# Refining a minibinder by residue replacement

The target is an FeS cluster biogenesis domain-containing protein.

Target sequence: MNIRITDEAKAAIHRLEREDKKVIRIRGTMTNSCSIFVDVDLIWDTYNADDVVYEDEHLIVQMDSFTKDYTGDTLKLDYKTTGFSITTPSETLVYGLSIKK

Starting minibinder: SPKLRFLSQARVVFPRPGGPGEVHAKVNRYKLEEDGKIKYIYNVVAIWYDDDGNERKLPIIIISKRELSFEELYEILRERVEEYLRNQ

Modelled complex:
């Protein structure tokens, strides 16, 4: 899994009033049992070494194997004033997210 | 004869106008080729919860001669939901 977290996204996460080293999850959720639609969200999470896809001094990003299979092996996490976006090389999955509990 | 092709699905999220919470808009994007002309169709369902906790859904269709950026989609969809809420 190759994930690029832009400087804008890192800065936005750092500005949030929480612990110095933050753990977030990119979570894929199947929302319809009759057809496969996967909602991709950002959530606050607790550390899970098996799921780490990115780590630096202040940030850990995590994904389970289901979500990695859905998104493919390359992602970008970006931020604009409208919120976070999650993008693959071919398409944007979600635009305007906040990090949720 | 017209040719309609599914391109992508994305979710656009913005603050609910006039209250707490968020609007989640599921955007299905299509390309329509007709008589040598191309149109992009955005078939959208915007979903939120009102002050009573009831789920609300607003279907929105956007047709454009060019692809729209996600910034443009965000602003258009936010404005459409705001206008709907104002007219209730």
């Amino acid at each position: 899994m190759n994930i690029r977290i832009t400087d804008e996204a890192k800065a936005a996460i750092h500005r949030l009033e929480r612990e110095d080293k933050k753990v977030i999850r990119i979570r894929g959720t199947m929302t319809n049992s009759c057809s496969i639609f996967v909602d991709v969200d950002l959530i606050w999470d607790t550390y899970n070494a098996d799921d780490v896809v990115y780590e630096d001094e202040h940030l850990i990003v995590q994904m389970d194997s289901f979500t990695k299979d859905y998104t493919g092996d390359t992602l970008k996490l970006d931020y604009k004033t409208t919120g976070f976006s999650i993008t693959t090389p071919s398409e944007t999955l979600v635009y305007g997210l906040s990090i949720k509990k | 004869s017209p040719k309609l092709r599914f391109l992508s699905q994305a979710r656009v999220v913005f603050p609910r106008p006039g209250g707490p919470g968020e609007v989640h808009a599921k955007v299905n994007r299509y390309k329509l080729e007709e008589d040598g002309k191309i149109k992009y169709i955005y078939n959208v369902v915007a979903i939120w919860y009102d002050d009573d906790g009831n789920e609300r859904k607003l279907p929105i269709i956007i047709i454009s001669k060019r692809e729209l950026s996600f910034e443009e989609l965000y602003e258009i969809l936010r404005e459409r939901v705001e206008e709907y809420l104002r007219n209730q």

All structures, and all judgments of whether binding rises, falls or holds, are computed rather than measured.

1. The first change is R11L/E22A. On the binder's first strand, Arg11 forms salt bridges with target Asp39 and Asp41 and pairs its backbone with target Leu93 and Tyr95. On the second, Glu22 hydrogen-bonds to target Ser98 and salt-bridges target Lys100. The predicted hold is far looser, with no reliable binding pose. Losing the charge pairs is a likely cause, and the starting design remains the current lead.

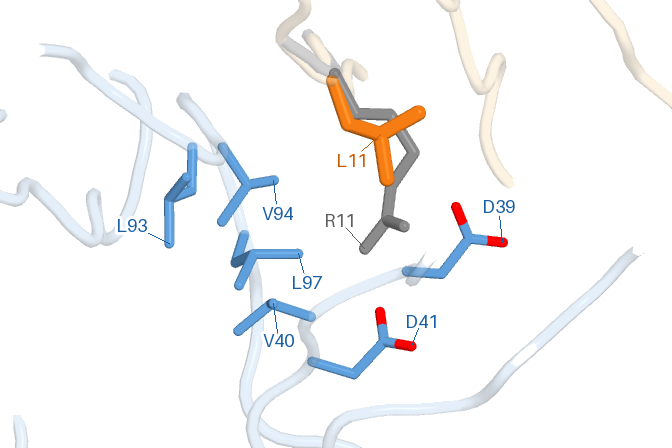
R11L overlaid on the earlier pose, with the old side chain gray, the new one orange, and target residues including Asp39 and Asp41 blue. Here and below, any dashes link polar atoms that lie close in one sampled model; the text goes by what most predictions agree on, which may be fewer bonds.

2. E22N/F70L/E71S alters binder Glu22, the partner of target Lys100, and the binder's helix, where Phe70 rests against target Thr92 and Tyr95 and Glu71 grazes target Lys80 and Tyr95. Carrying these, the binder is predicted to be severely impaired and cannot be placed with confidence. The lost salt bridge or aromatic ring could each contribute.

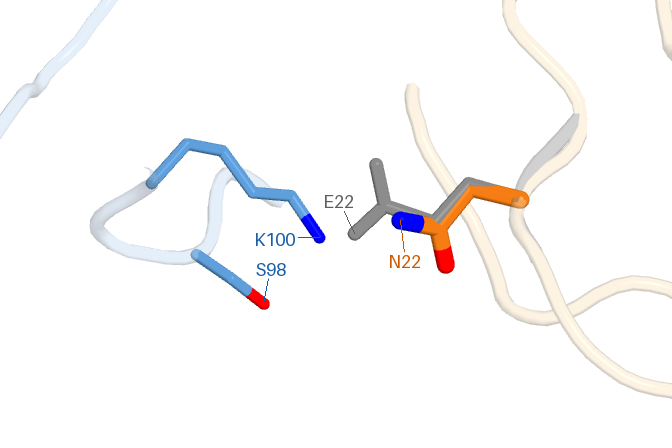
E22N overlaid on the earlier pose, near target Ser98 and Lys100.

3. Consider K26Y, on the binder's second strand, where lysine lies against target Phe37. It helps predicted binding and enters the current lead. Tyrosine keeps that contact while also touching and hydrogen-bonding to target Asp39. A ring tipped with a hydroxyl probably suits these neighboring aromatic and acidic groups.

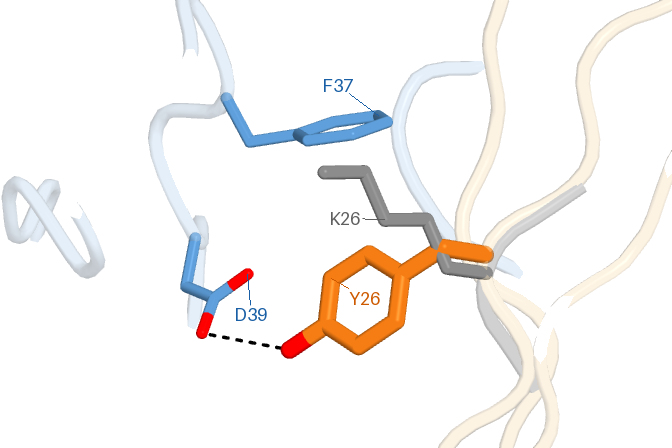
K26Y beside target Phe37 and Asp39.

4. V13N/N28M replaces binder Val13, whose backbone pairs with target Tyr95, and binder Asn28, which has no lasting contact. What this produces is essentially unaltered predicted binding, so the lead stays. The new Asn13 keeps the backbone bond, which needs no particular side chain, and meets target Gly96. Binder Arg11 loses its packing against target Asp39 and nears the like-charged target Lys100.

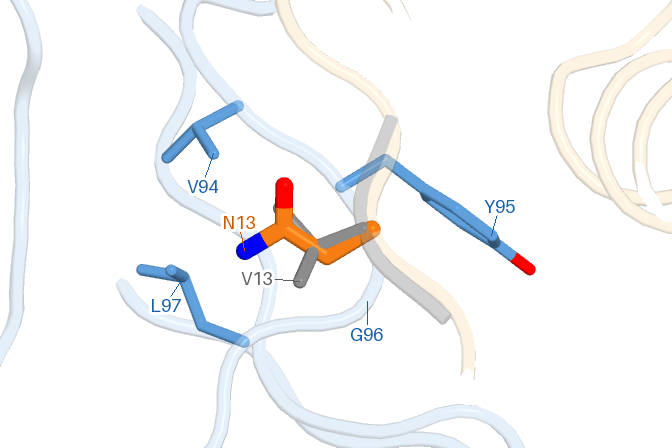
V13N beside target Tyr95 and Gly96.

5. A10R replaces a first-strand alanine that only brushes target Thr92 and Leu93. Predicted affinity is greatly diminished, and no dependable pose emerges. A long, charged side chain may not fit so near the paired backbones.

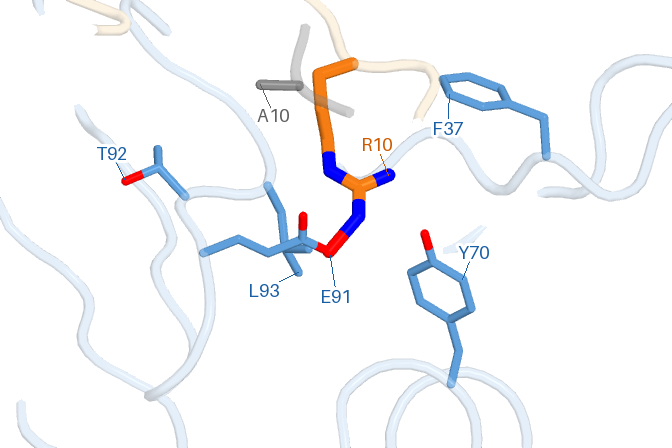
A10R near target Glu91, Thr92 and Leu93.

6. V13H revisits the binder valine paired with the backbone of target Tyr95. It renders the binder far less sticky in the prediction, leaving its placement uncertain. Since asparagine is tolerated here, the trouble probably lies in histidine's bulk or shape more than its polarity.

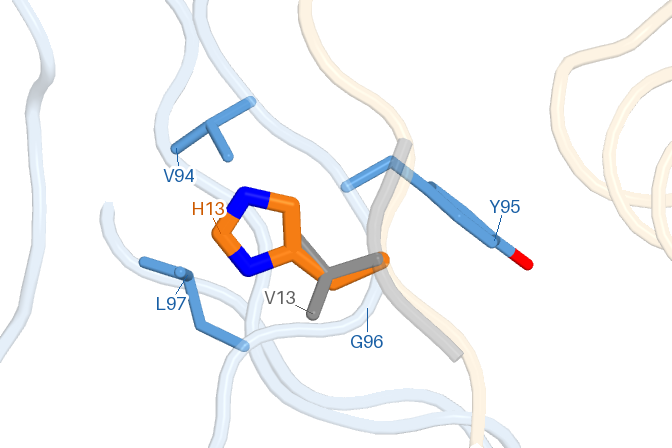
V13H beside target Tyr95, Gly96 and Leu97.

7. The next change is A10Q/R11Y/E71Q. In the current lead, Ala10 skims target Thr92 and Leu93, Arg11 bridges target Asp39 and Asp41, and Glu71 leans on target Tyr95. The modelled hold is far looser, without a trustworthy pose. Crowding at position 10 and the missing positive charge are both plausible causes.

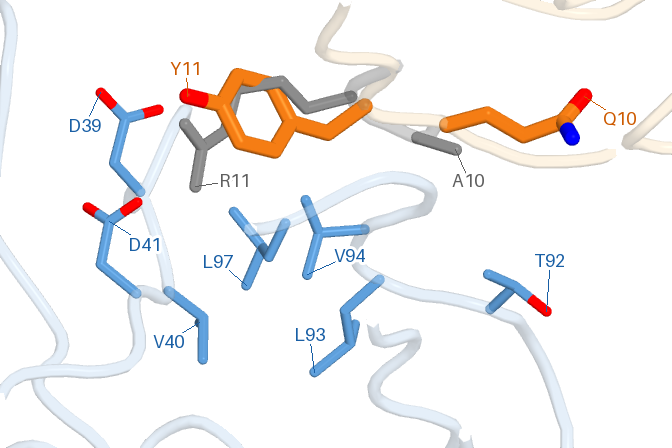
R11Y/A10Q overlaid on the earlier pose, near target Asp39, Asp41 and Leu93.

8. A10T/Y26R/F70D replaces binder Ala10 near target Leu93, binder Tyr26 against target Phe37 and Asp39, and binder Phe70 against target Thr92 and Tyr95. With these, predicted binding is badly impaired and the pose is unresolved. Removing both rings probably sacrifices packing, though no single replacement can be blamed.

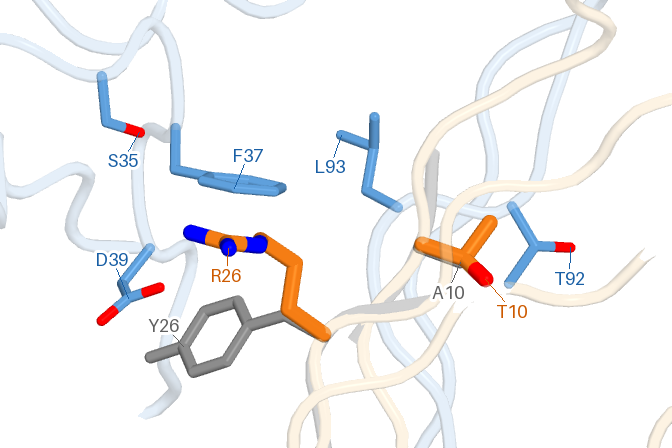
Y26R/A10T overlaid on the earlier pose, near target Phe37, Asp39 and Thr92.

9. Take Q9N, which shortens a first-strand glutamine lying against target Phe37. It makes little difference to predicted binding and is not kept. Asparagine still reaches the ring, suggesting that either amide serves.

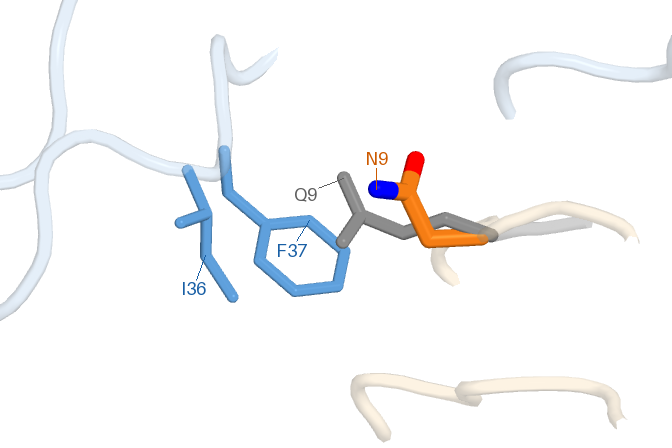
Q9N beside target Ile36 and Phe37.

10. N28D/Y74R changes binder Asn28, which lacks a steady partner, and Tyr74 on the binder's helix, which sits against target Thr82 and Tyr95. The result is much weaker predicted binding, with no convincing pose. Arginine may be a poor substitute for aromatic packing, although its effect is not isolated.

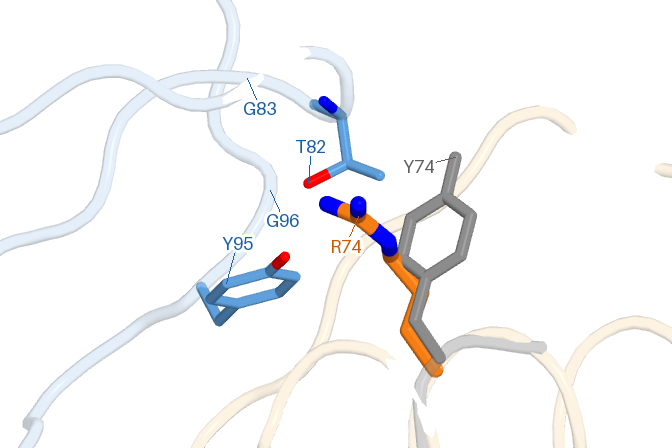
Y74R overlaid on the earlier pose, near target Thr82 and Tyr95.

11. R11K/E22M/Y74W replaces the binder's partners for the target's Asp39 and Asp41, its Lys100, and its Thr82 and Tyr95, respectively. Computed affinity is diminished versus the current lead. Lysine and tryptophan preserve the old contacts, but methionine merely grazes target Ser98. The lost salt bridge to target Lys100 is the likeliest explanation, though the other replacements may contribute.

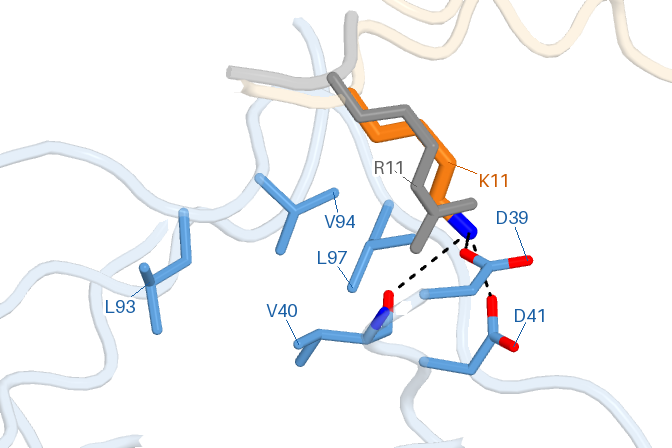
R11K beside target Asp39, Val40 and Asp41.

12. R11Q changes only the binder arginine that bridges target Asp39 and Asp41. It leaves the binder far less sticky in the model. Glutamine retains the backbone pairing and the hydrogen bond to the backbone of target Val40, and binder Val13 gains contact with target Leu97, but the salt bridges vanish. The aspartates appear to need a positive partner.

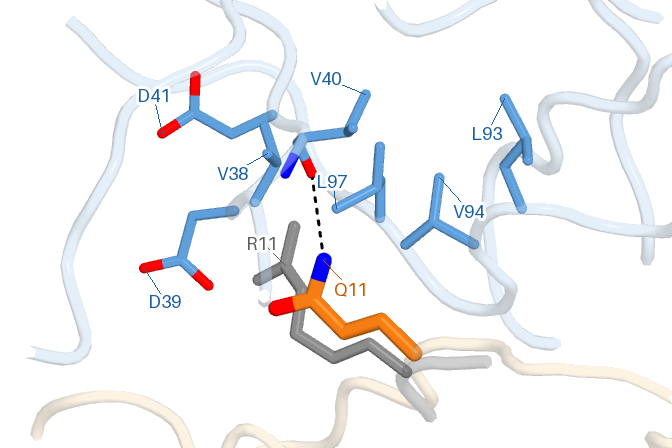
R11Q beside target Asp39, Val40 and Asp41.

13. The change here is N28E/Y30F, at second-strand positions with no persistent target contact. The predicted hold is tighter, and both replacements join the current lead. Neither new residue steadily touches the target, so the contacts do not explain the gain.

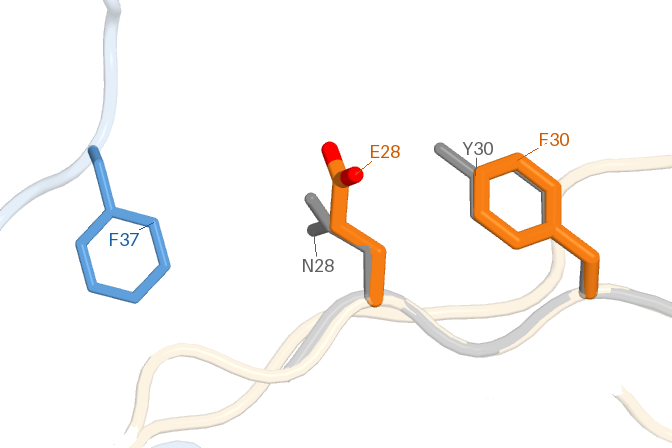
N28E/Y30F shown with target Phe37.

14. V12L enlarges a first-strand valine that scarcely reaches target Tyr95. Carrying it, the binder is impaired in predicted binding, even though leucine now packs against that ring. The contacts offer no clear reason; added contact does not guarantee a better design.

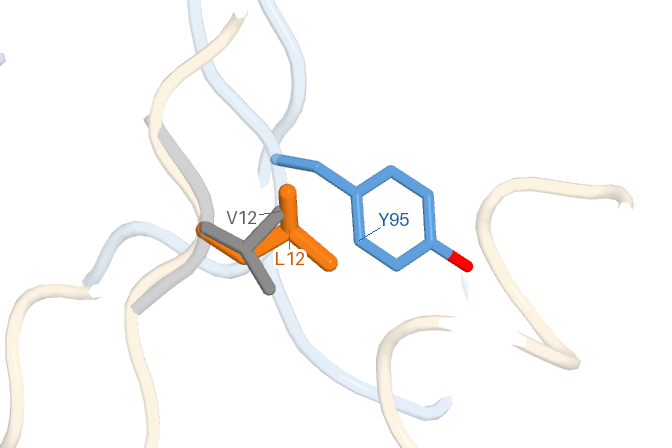
V12L beside target Tyr95.

15. Now consider R11I/H24K/R56E. Binder Arg11 bridges target Asp39 and Asp41 but lies near the positive target Lys100, which binder His24 brushes; binder Arg56 has no stable contact. The combination helps predicted binding and becomes the current lead. On the binder, Lys24 takes over the salt bridges, while Ile11 keeps the backbone pairing and the packing against target Phe37 and Val94. Binder Tyr26, Glu28 and Ile47 gain contacts with target Cys34, Phe37 and Ser33, respectively. Relocating the charge plausibly satisfies the aspartates while easing repulsion, which would explain why arginine is dispensable here but not in round 12.

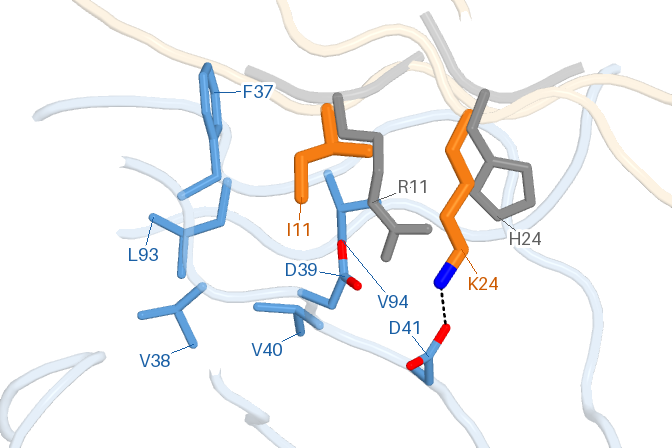
R11I/H24K near target Phe37, Asp39, Asp41 and Val94.

16. K24H/Y26R/F70W alters binder Lys24, paired with the target aspartates, binder Tyr26, against target Cys34, Phe37 and Asp39, and binder Phe70, against target Thr92 and Tyr95. What follows is much weaker predicted binding. Histidine loses the salt bridges, and arginine touches target Thr31 and Phe37 without bonding to Asp39. Contacts with target Ser33 also disappear. These losses apparently outweigh tryptophan's new hydrogen bond to target Thr92.

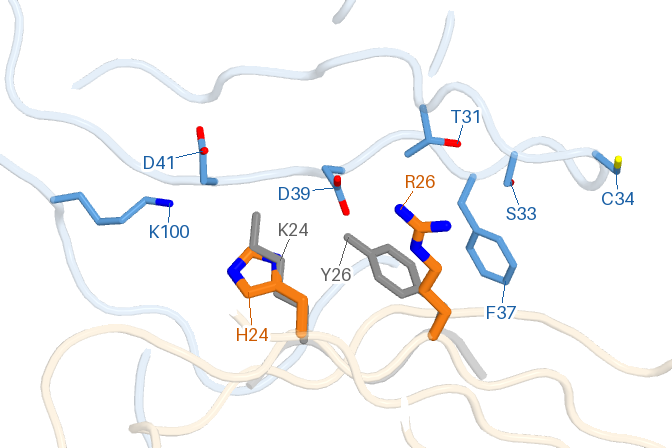
Y26R/K24H near target Thr31, Phe37, Asp39 and Asp41.

17. Y26M/E71K replaces the binder tyrosine spanning target Cys34, Phe37 and Asp39, and a helix glutamate that lightly touches target Tyr95. Predicted affinity is sharply diminished. Methionine retains only target Phe37, lysine makes little contact, the pose shifts, and target Ser33 is released. The tyrosine may help fix the binder's orientation, though the charge reversal could also matter.

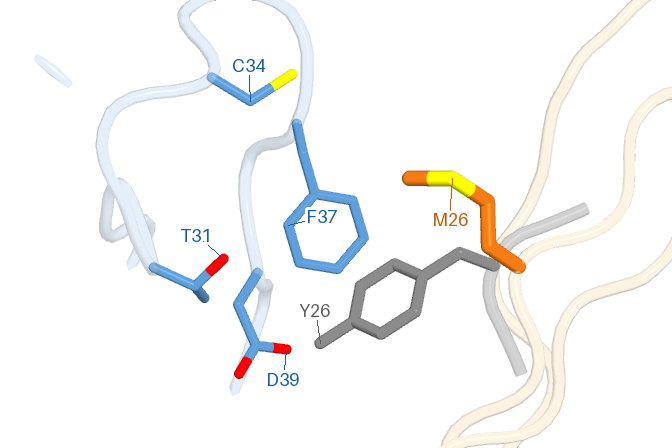
Y26M near target Cys34, Phe37 and Asp39.

The best design comes from round 15 and carries R11I/H24K/K26Y/N28E/Y30F/R56E. It is predicted to bind far better than the start, with a confidently modelled interface.

Final sequence: SPKLRFLSQAIVVFPRPGGPGEVKAYVERFKLEEDGKIKYIYNVVAIWYDDDGNEEKLPIIIISKRELSFEELYEILRERVEEYLRNQ

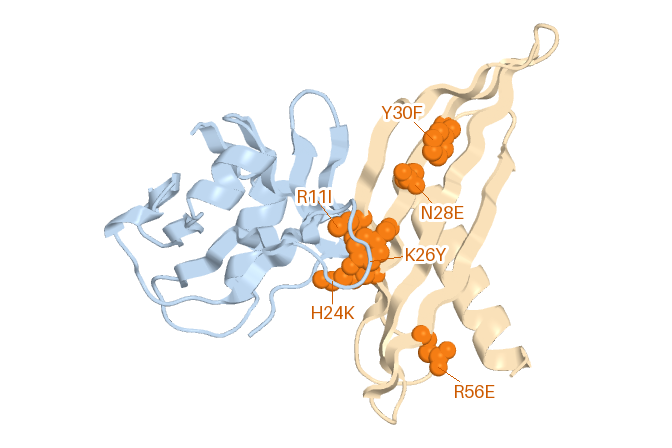
The final complex, with the target pale blue, the binder pale orange, and side chains that differ from the start as orange spheres.

The predictions favor a binder whose positions 11 and 13 pair their backbones with target Leu93 and Tyr95, and which offers a positive charge to target Asp39 and Asp41. The best arrangement tried puts lysine at binder position 24 and isoleucine at 11. They also favor binder Tyr26 against target Phe37 and Asp39, an acidic residue at 22 for target Lys100, and aromatic residues at 70 and 74 around target Tyr95, although the evidence for 22, 70 and 74 comes only from combined replacements. Binder Glu28 and Phe30 are favored as a pair, and either amide works at position 9. Binder Ile47, Glu55 and Lys57 engage target Ser33 but are never varied.

The predictions disfavor enlarging binder Ala10 or Val12, placing histidine at 13, giving up Tyr26, and leaving the target's aspartates without a positive partner.